The target was a helix-turn-helix domain-containing protein from Xanthomonas oryzae.

Target sequence: MGRPAKPLVVSADDRVQLESMARSQSLPAALSRRAQMILRMADGEPQTAIAHRYGVSRPTVTLWRTRYRERGIAGLHNELKPGRPRTTR

Starting nanobody, numbered sequentially along the chain: QVQLVESGGGLVQAGGSLRLSCVVSGSYSSNYEVGWYRQAPGKQRELVAAIFSGGLTIYVDSVKGRFTISKDNAKKTVYLQMNSLKPEDTADYFCNLRSLDPSGSEVWGQGTQVTVSS

In silico complex, binder last:
Amino acid sequence: MGRPAKPLVVSADDRVQLESMARSQSLPAALSRRAQMILRMADGEPQTAIAHRYGVSRPTVTLWRTRYRERGIAGLHNELKPGRPRTTR
Amino acid sequence: QVQLVESGGGLVQAGGSLRLSCVVSGSYSSNYEVGWYRQAPGKQRELVAAIFSGGLTIYVDSVKGRFTISKDNAKKTVYLQMNSLKPEDTADYFCNLRSLDPSGSEVWGQGTQVTVSS
């Protein structure tokens, strides 16, 4: 059993944007769901409860917390490591 | 068939500004994301900013407050306004269009070089 995770710190500016992402009907569902997870962690919901709620593994929840802590909201984006430049013209 | 053409790169002094353009030609989904990415020599390509068809934008922390992504639907163009440029912003800048429908497709531009001198 690992140590309990530290509470997630989310700035006021990030919270506003995460709430907009969580409510959005035009974003990919996965991105909106990740924003919801971050907001729940900021509100103190345990990662095990979040994993159960969204039907994902606990390591998946930990991944998104870590990416958010390291890179902010952009860390939730699927294209964090983009593919090679296209050579087709 | 979709093609992306970037322009607006160049050499600029630190503190200066540039506006990059990504002109989208061809037919593409009404639900999409356009992202600006950059790649410095010897480094992996990284996201800079993205704009979704609904207008929501995402920025990496290192450019927040300095860069603005926007779009002009009539011109089928996505812009990256880069203010307060720093030497660490030096890179090849690429735009990427990704369809957000279930069939999903992705197209990259050829890139435009930005060089910021101290």

All structures and binding effects described here were computed, and none was tested experimentally.

## Round 1

Carrying three CDR2 mutations, A to I at position 50, G to L at position 54 and I to L at position 58, the binder was predicted to attach less firmly. Its I58 had rested against the target's helical A74, while A50 and G54 only grazed the target's H77 and S26. Added bulk may have crowded those edges, but the variant could not be placed reliably.

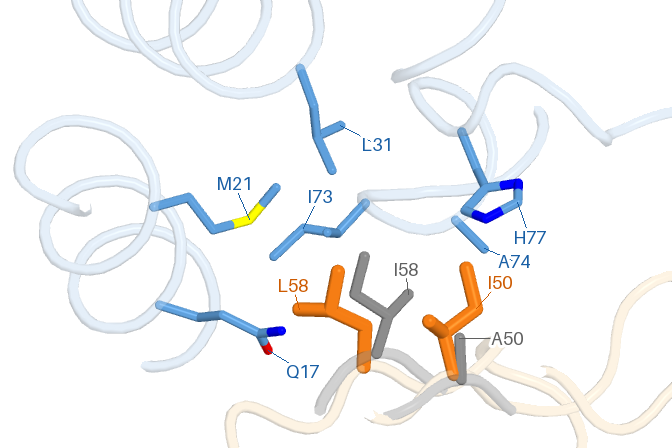
I to L at position 58 and A to I at position 50, overlaid on the earlier pose near the target's I73, A74 and H77, with old side chains gray, new ones orange and target residues blue. Here and below, any dashes link polar atoms that lie close in one sampled model; the text goes by what most predictions agree on, which may be fewer bonds.

## Round 2

With G to L at position 54, Y to S at position 59 and E to D at position 106, the binder performed far worse than the baseline in the prediction. In CDR2, G54 and Y59 had only brushed the target. In CDR3, E106 had sat near the target's E79, a like-charge pairing that aspartate would not reverse. No dependable complex emerged, and the old contacts did not explain so large a loss.

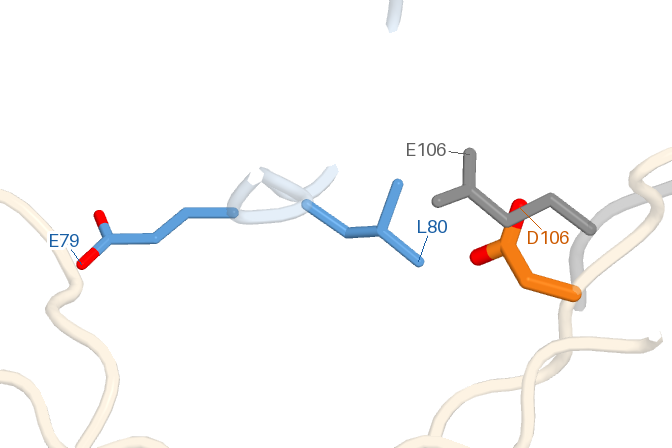
E to D at position 106, with the target's E79 and L80.

## Round 3

Introduced together, F to L at position 52, Y to L at position 59 and R to P at position 98 were a large setback for predicted binding. The ring of F52, in CDR2, had covered the target's L27, P28 and L31, and R98, in CDR3, had formed a salt bridge with the target's E79. Leucine offers less surface and proline no charge, so either could have contributed to the uncertain placement.

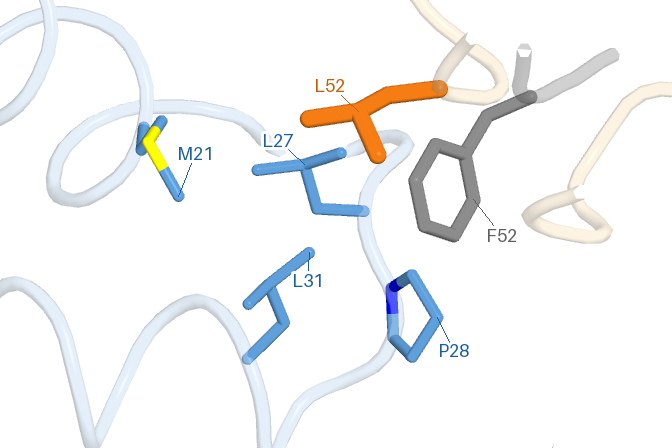
F to L at position 52, with the target's M21, L27, P28 and L31.

## Round 4

I to M at position 58, paired with E to L at position 106, seemed to hurt modeled binding badly. Removing the binder's negative charge near the target's E79 might have been expected to help, yet no convincing pose resulted. Flexible methionine may have fitted the target's A74 less well than branched isoleucine, though the two effects could not be separated.

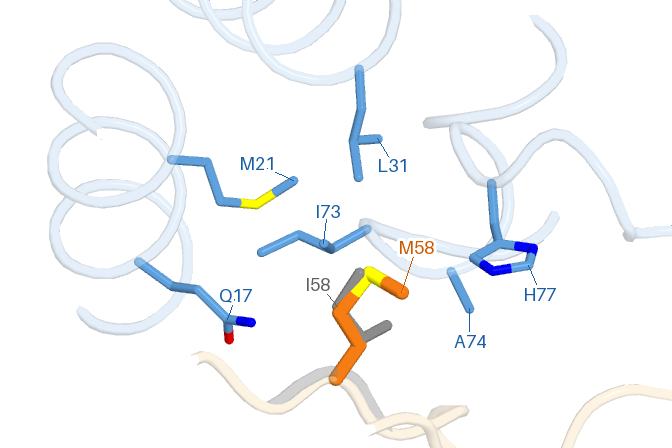
I to M at position 58, overlaid on the earlier pose near the target's I73, A74 and H77.

## Round 5

With N to Q at position 31 and T to H at position 57, the binder was expected to hold the target less firmly. N31, in CDR1, had skimmed the target's S26, and T57, in CDR2, had made a backbone hydrogen bond with the target's Q17. A new side chain need not break such a bond, and the unresolved pose left the cause open.

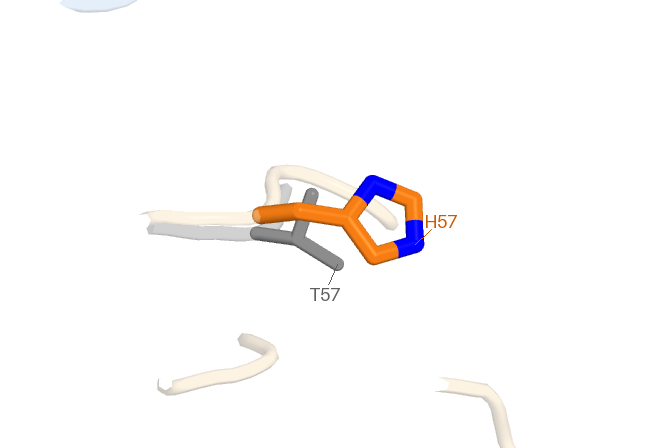
T to H at position 57, with no target residue near enough to draw.

## Round 6

The form with E to R at position 33 and T to V at position 57 fell far below the baseline in predicted binding. E33, in CDR1, had both leaned against the target's H77 and hydrogen bonded to it. Arginine is longer and oppositely charged, so it plausibly spoiled that pairing, but there was no trustworthy structure to check, and position 57 had also changed.

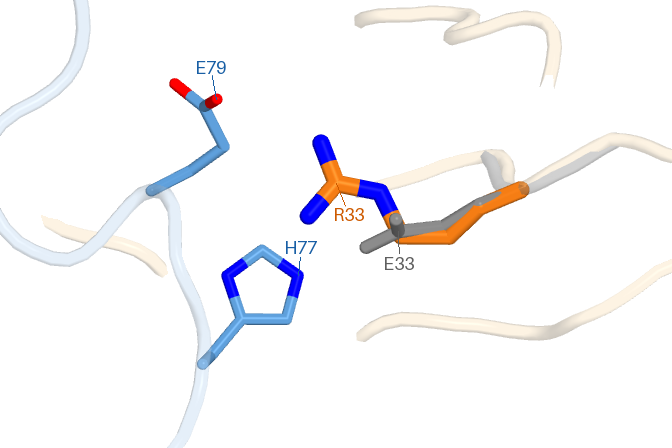
E to R at position 33, overlaid on the earlier pose beside the target's H77 and E79.

## Round 7

Combining E to D at position 33, L to Y at position 56 and R to Y at position 98 was a severe setback for computed binding. Shorter aspartate might not have reached the target's H77, and tyrosine at 98 could not keep the salt bridge to its E79. Meanwhile L56, in CDR2, had lain against the target's hydrophobic M21 and L27, a poor setting for a hydroxyl. No clear pose emerged to distinguish these possibilities.

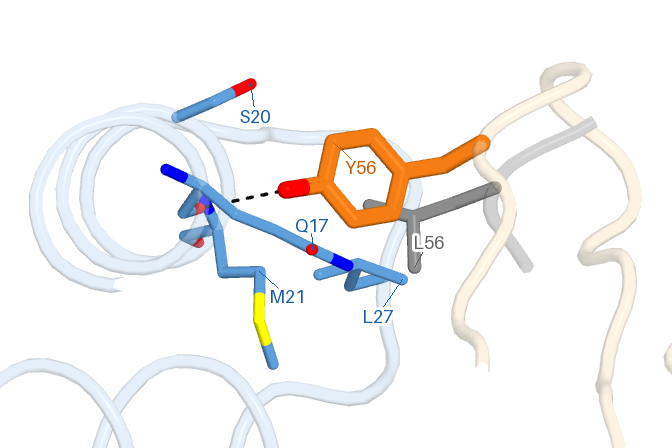
L to Y at position 56, with the target's Q17, S20, M21 and L27.

## Round 8

L to F at position 56, with G to D at position 104, seemed not to matter for predicted binding. Phenylalanine kept the contacts with the target's M21 and L27 and reached Q17 too, while CDR3 position 104 stayed clear of the target. In the binder's framework, however, Y37 lost the target's E79, and K64 its salt bridge to the target's D14. Gains and losses may have canceled, and the baseline stayed.

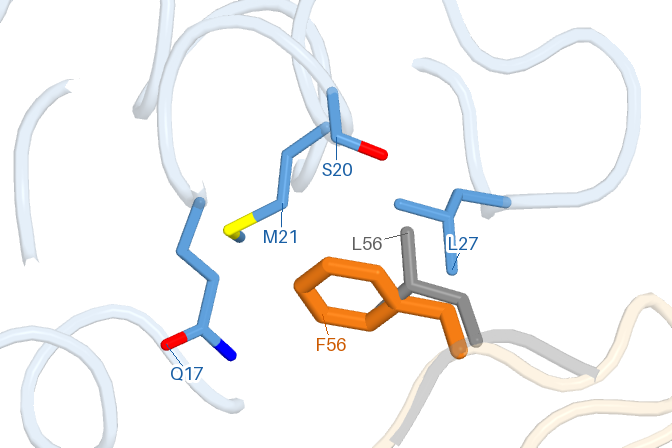
L to F at position 56, with the target's Q17, S20, M21 and L27.

## Round 9

Carrying E to Y at position 33, F to V at position 52 and L to W at position 100, the binder was predicted to attach far less firmly. It gave up both the carboxylate facing the target's H77 and the ring over its L27, P28 and L31. L100, in CDR3, had also touched the target's P28, but without a credible pose, tryptophan's own effect was unreadable.

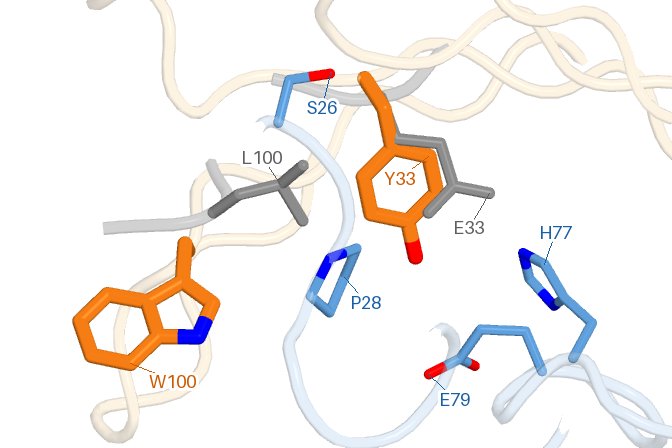
L to W at position 100 and E to Y at position 33, overlaid on the earlier pose near the target's S26, P28, H77 and E79.

## Round 10

The form with L to I at position 56 performed better than the baseline in the prediction. Isoleucine met the same target residues, M21 and L27, while the binder's Y37 shifted from the target's E79 to its more hydrophobic L80. As the only mutation, it earned the credit, perhaps because branching nearer the backbone seated the binder better. This became the baseline.

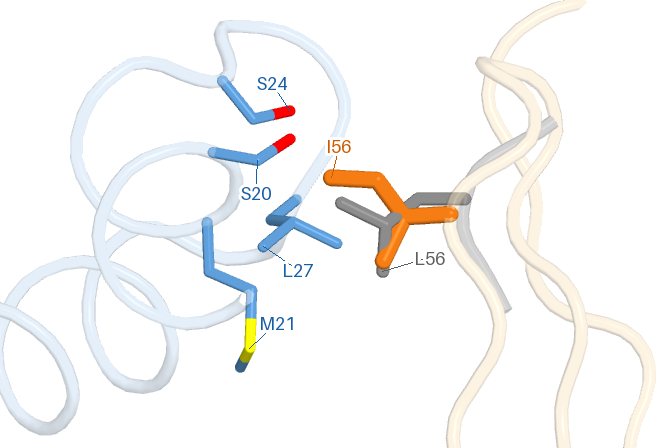
L to I at position 56, with the target's S20, M21, S24 and L27.

## Round 11

Together, I to Y at position 56 and E to P at position 106 were a major setback for modeled binding, and the placement became uncertain. I56 had nestled against the target's M21 and L27, whereas E106 by now just grazed its K81. Since phenylalanine had been tolerated at 56, ring size alone was an unlikely cause. Tyrosine's hydroxyl, or proline's constraint on CDR3, seemed more plausible.

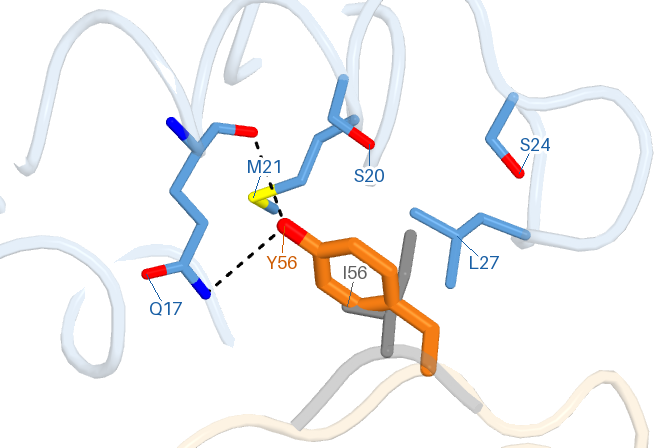
I to Y at position 56, with the target's Q17, M21, S24 and L27.

## Round 12

L to N at position 100, alongside G to D at position 104, seemed to help predicted binding. Asparagine kept the contact with the target's P28 and added a hydrogen bond to the backbone of its S26, although the binder's R45 lost touch with the target's L80. D104 made no lasting contact, so the new bond was the likelier explanation, though it was not isolated. Both mutations were carried forward.

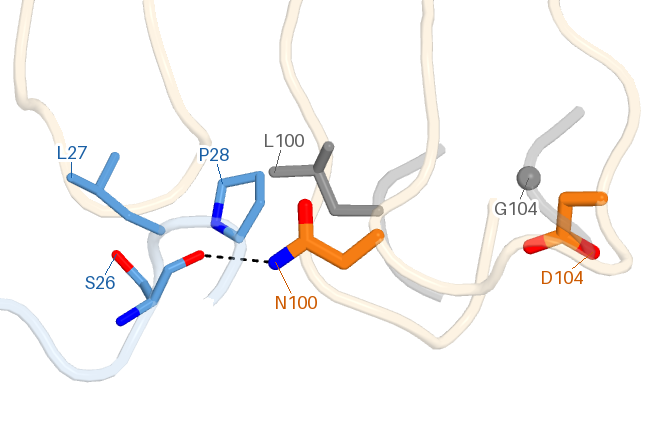
L to N at position 100 and G to D at position 104, with the target's S26, L27 and P28.

## Round 13

With F to M at position 52, I to H at position 58 and N to M at position 100, the binder was expected to attach much more weakly. It lost the ring over the target's L27, P28 and L31, and the amide that bonded to its S26. Polar histidine also replaced an isoleucine now touching the target's I73 and A74. Any of these might explain why no pose held up.

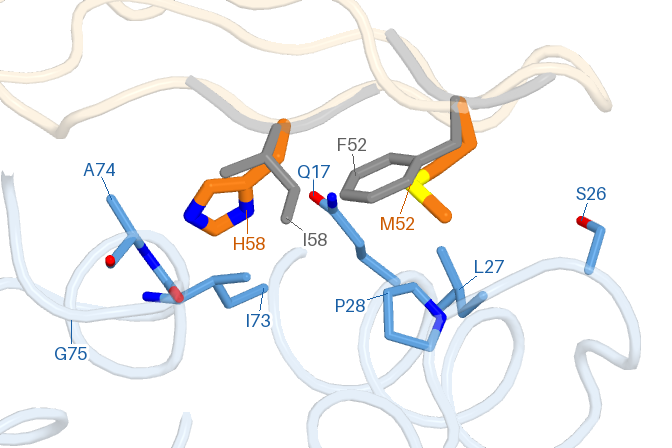
F to M at position 52 and I to H at position 58, overlaid on the earlier pose near the target's L27, P28, I73 and A74.

## Round 14

The form with A to T at position 50, S to G at position 103 and E to D at position 106 outperformed the baseline in predicted binding. Threonine only brushed the target's H77, as alanine had, and neither CDR3 position held a contact before or after, so the contacts did not explain the gain. All three were kept, and D106 now looked an unlikely sole culprit for round 2.

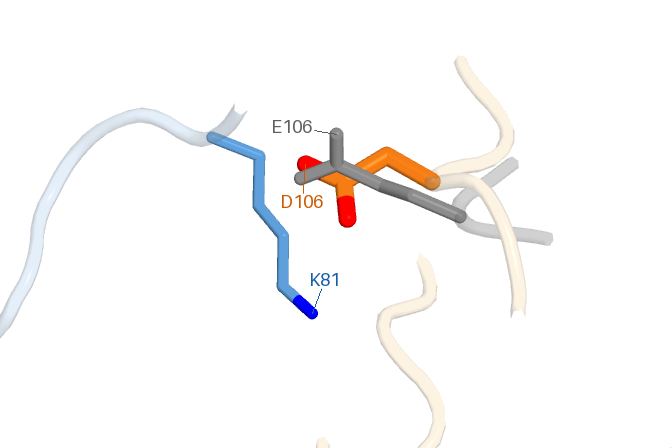
E to D at position 106, with the target's K81.

## Round 15

Y to F at position 28, S to N at position 99 and P to G at position 102 were together a neutral change for computed binding. None of these CDR1 and CDR3 positions engaged the target consistently, before or after. The binder's N31 settled against the target's S26 without apparent benefit, and the baseline was retained.

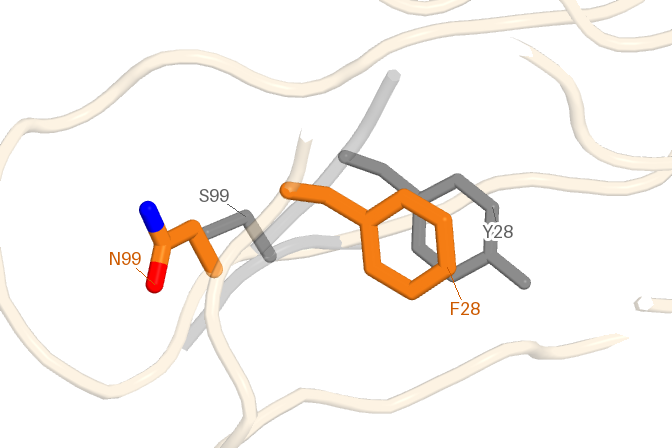
S to N at position 99 and Y to F at position 28, with no target residue near enough to draw.

## Round 16

Y to V at position 59, with R to P at position 98, seemed to hurt predicted binding greatly. Y59 had been marginal beside the target's A74, but R98 now hydrogen bonded to the backbone of the target's N78. Proline cannot donate a hydrogen bond and may have distorted CDR3. The complex could not be modeled reliably, however, and Y59 might also have supported the binder's fold.

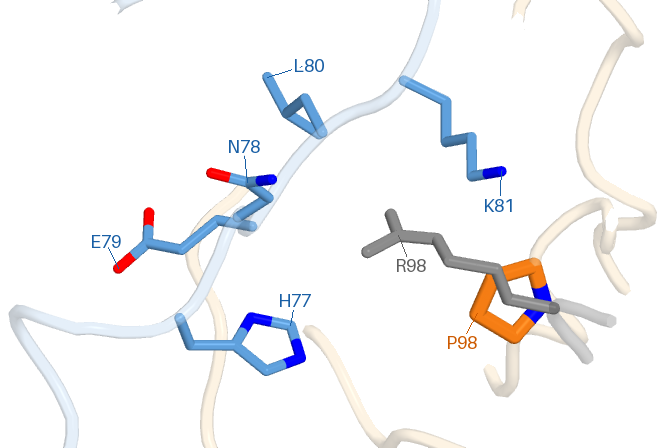
R to P at position 98, overlaid on the earlier pose near the target's H77, N78 and E79.

## Round 17

Carrying N to W at position 100, P to G at position 102 and S to D at position 105, the binder was predicted to attach more firmly. Tryptophan gave up the hydrogen bond but spread across the target's S26, L27 and P28, and the binder's R45 gained contact with the target's P85. Positions 102 and 105 stayed off the interface, so the broad ring probably helped most, though it was not tested alone. Its companions or the earlier background may therefore have caused the loss in round 9. All three entered the baseline.

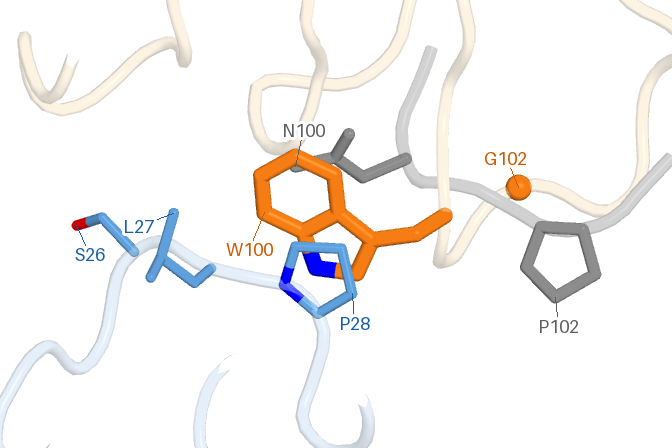
N to W at position 100 and P to G at position 102, with the target's S26, L27 and P28.

## Round 18

The form with F to L at position 52 and R to D at position 98 did far worse than the baseline in the prediction, with no settled pose. Leucine presumably covered the target's L27, P28 and L31 less fully. Aspartate could not replace arginine as a donor to the target's N78 backbone, and it risked repulsion from neighboring E79.

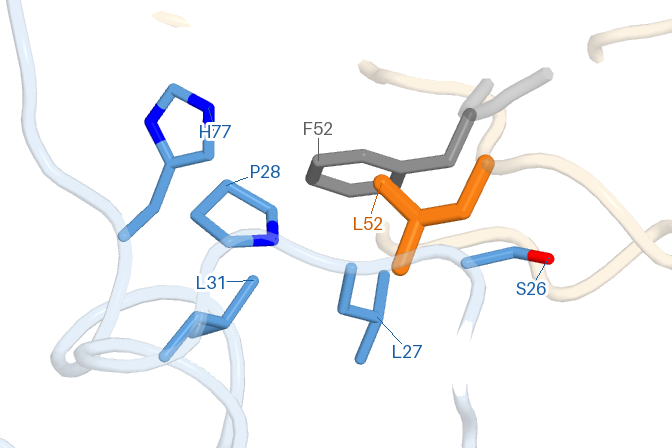
F to L at position 52, overlaid on the earlier pose near the target's L27, P28 and L31.

## What the predictions favored

The best design came from round 17. It had a confidently modeled interface and was predicted to bind far better than the starting nanobody. Its new residues were T50, I56, W100, G102, G103, D104, D105 and D106.

Final sequence: QVQLVESGGGLVQAGGSLRLSCVVSGSYSSNYEVGWYRQAPGKQRELVATIFSGGITIYVDSVKGRFTISKDNAKKTVYLQMNSLKPEDTADYFCNLRSWDGGDDDVWGQGTQVTVSS

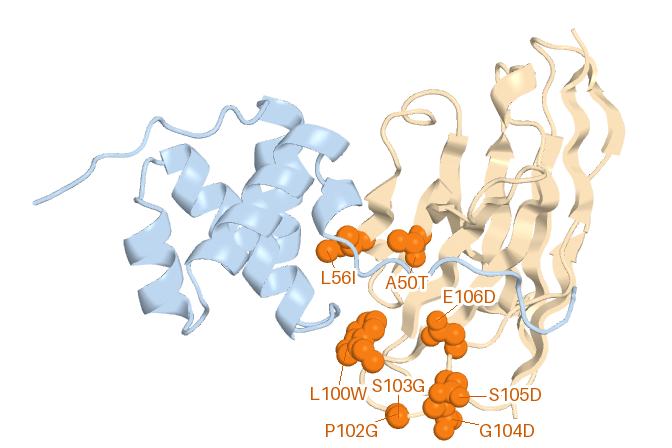
The final complex, with the target pale blue, the binder pale orange and the side chains that differ from the start as orange spheres.

The predictions favored hydrophobic coverage of the target's M21 to L31 stretch: the binder's F52 over L27, P28 and L31, its I56 against M21 and L27, and its W100 along S26 to P28. Only isoleucine at 56 was shown to help on its own, and hydrogen-bonding asparagine was an alternative at 100. The binder's I58 and V60 covered the target's I73 and A74 patch, while its framework residues Y37, R45, L47 and W108 supported the target loop from H77 to P85.

Polar contacts completed the interface. The binder's E33 paired with the target's H77, its R98 with the N78 backbone, its K64 with D14, and its T57 backbone with Q17. Positions 102 to 106 accepted glycine or aspartate without evidence of direct binding.

The predictions argued against replacing the binder's E33, F52, T57, I58, Y59 or R98, or placing leucine at 54 or tyrosine at 56. Every such variant fared worse, but each carried several mutations, so these remained cautions about combinations, with no single substitution shown to be responsible.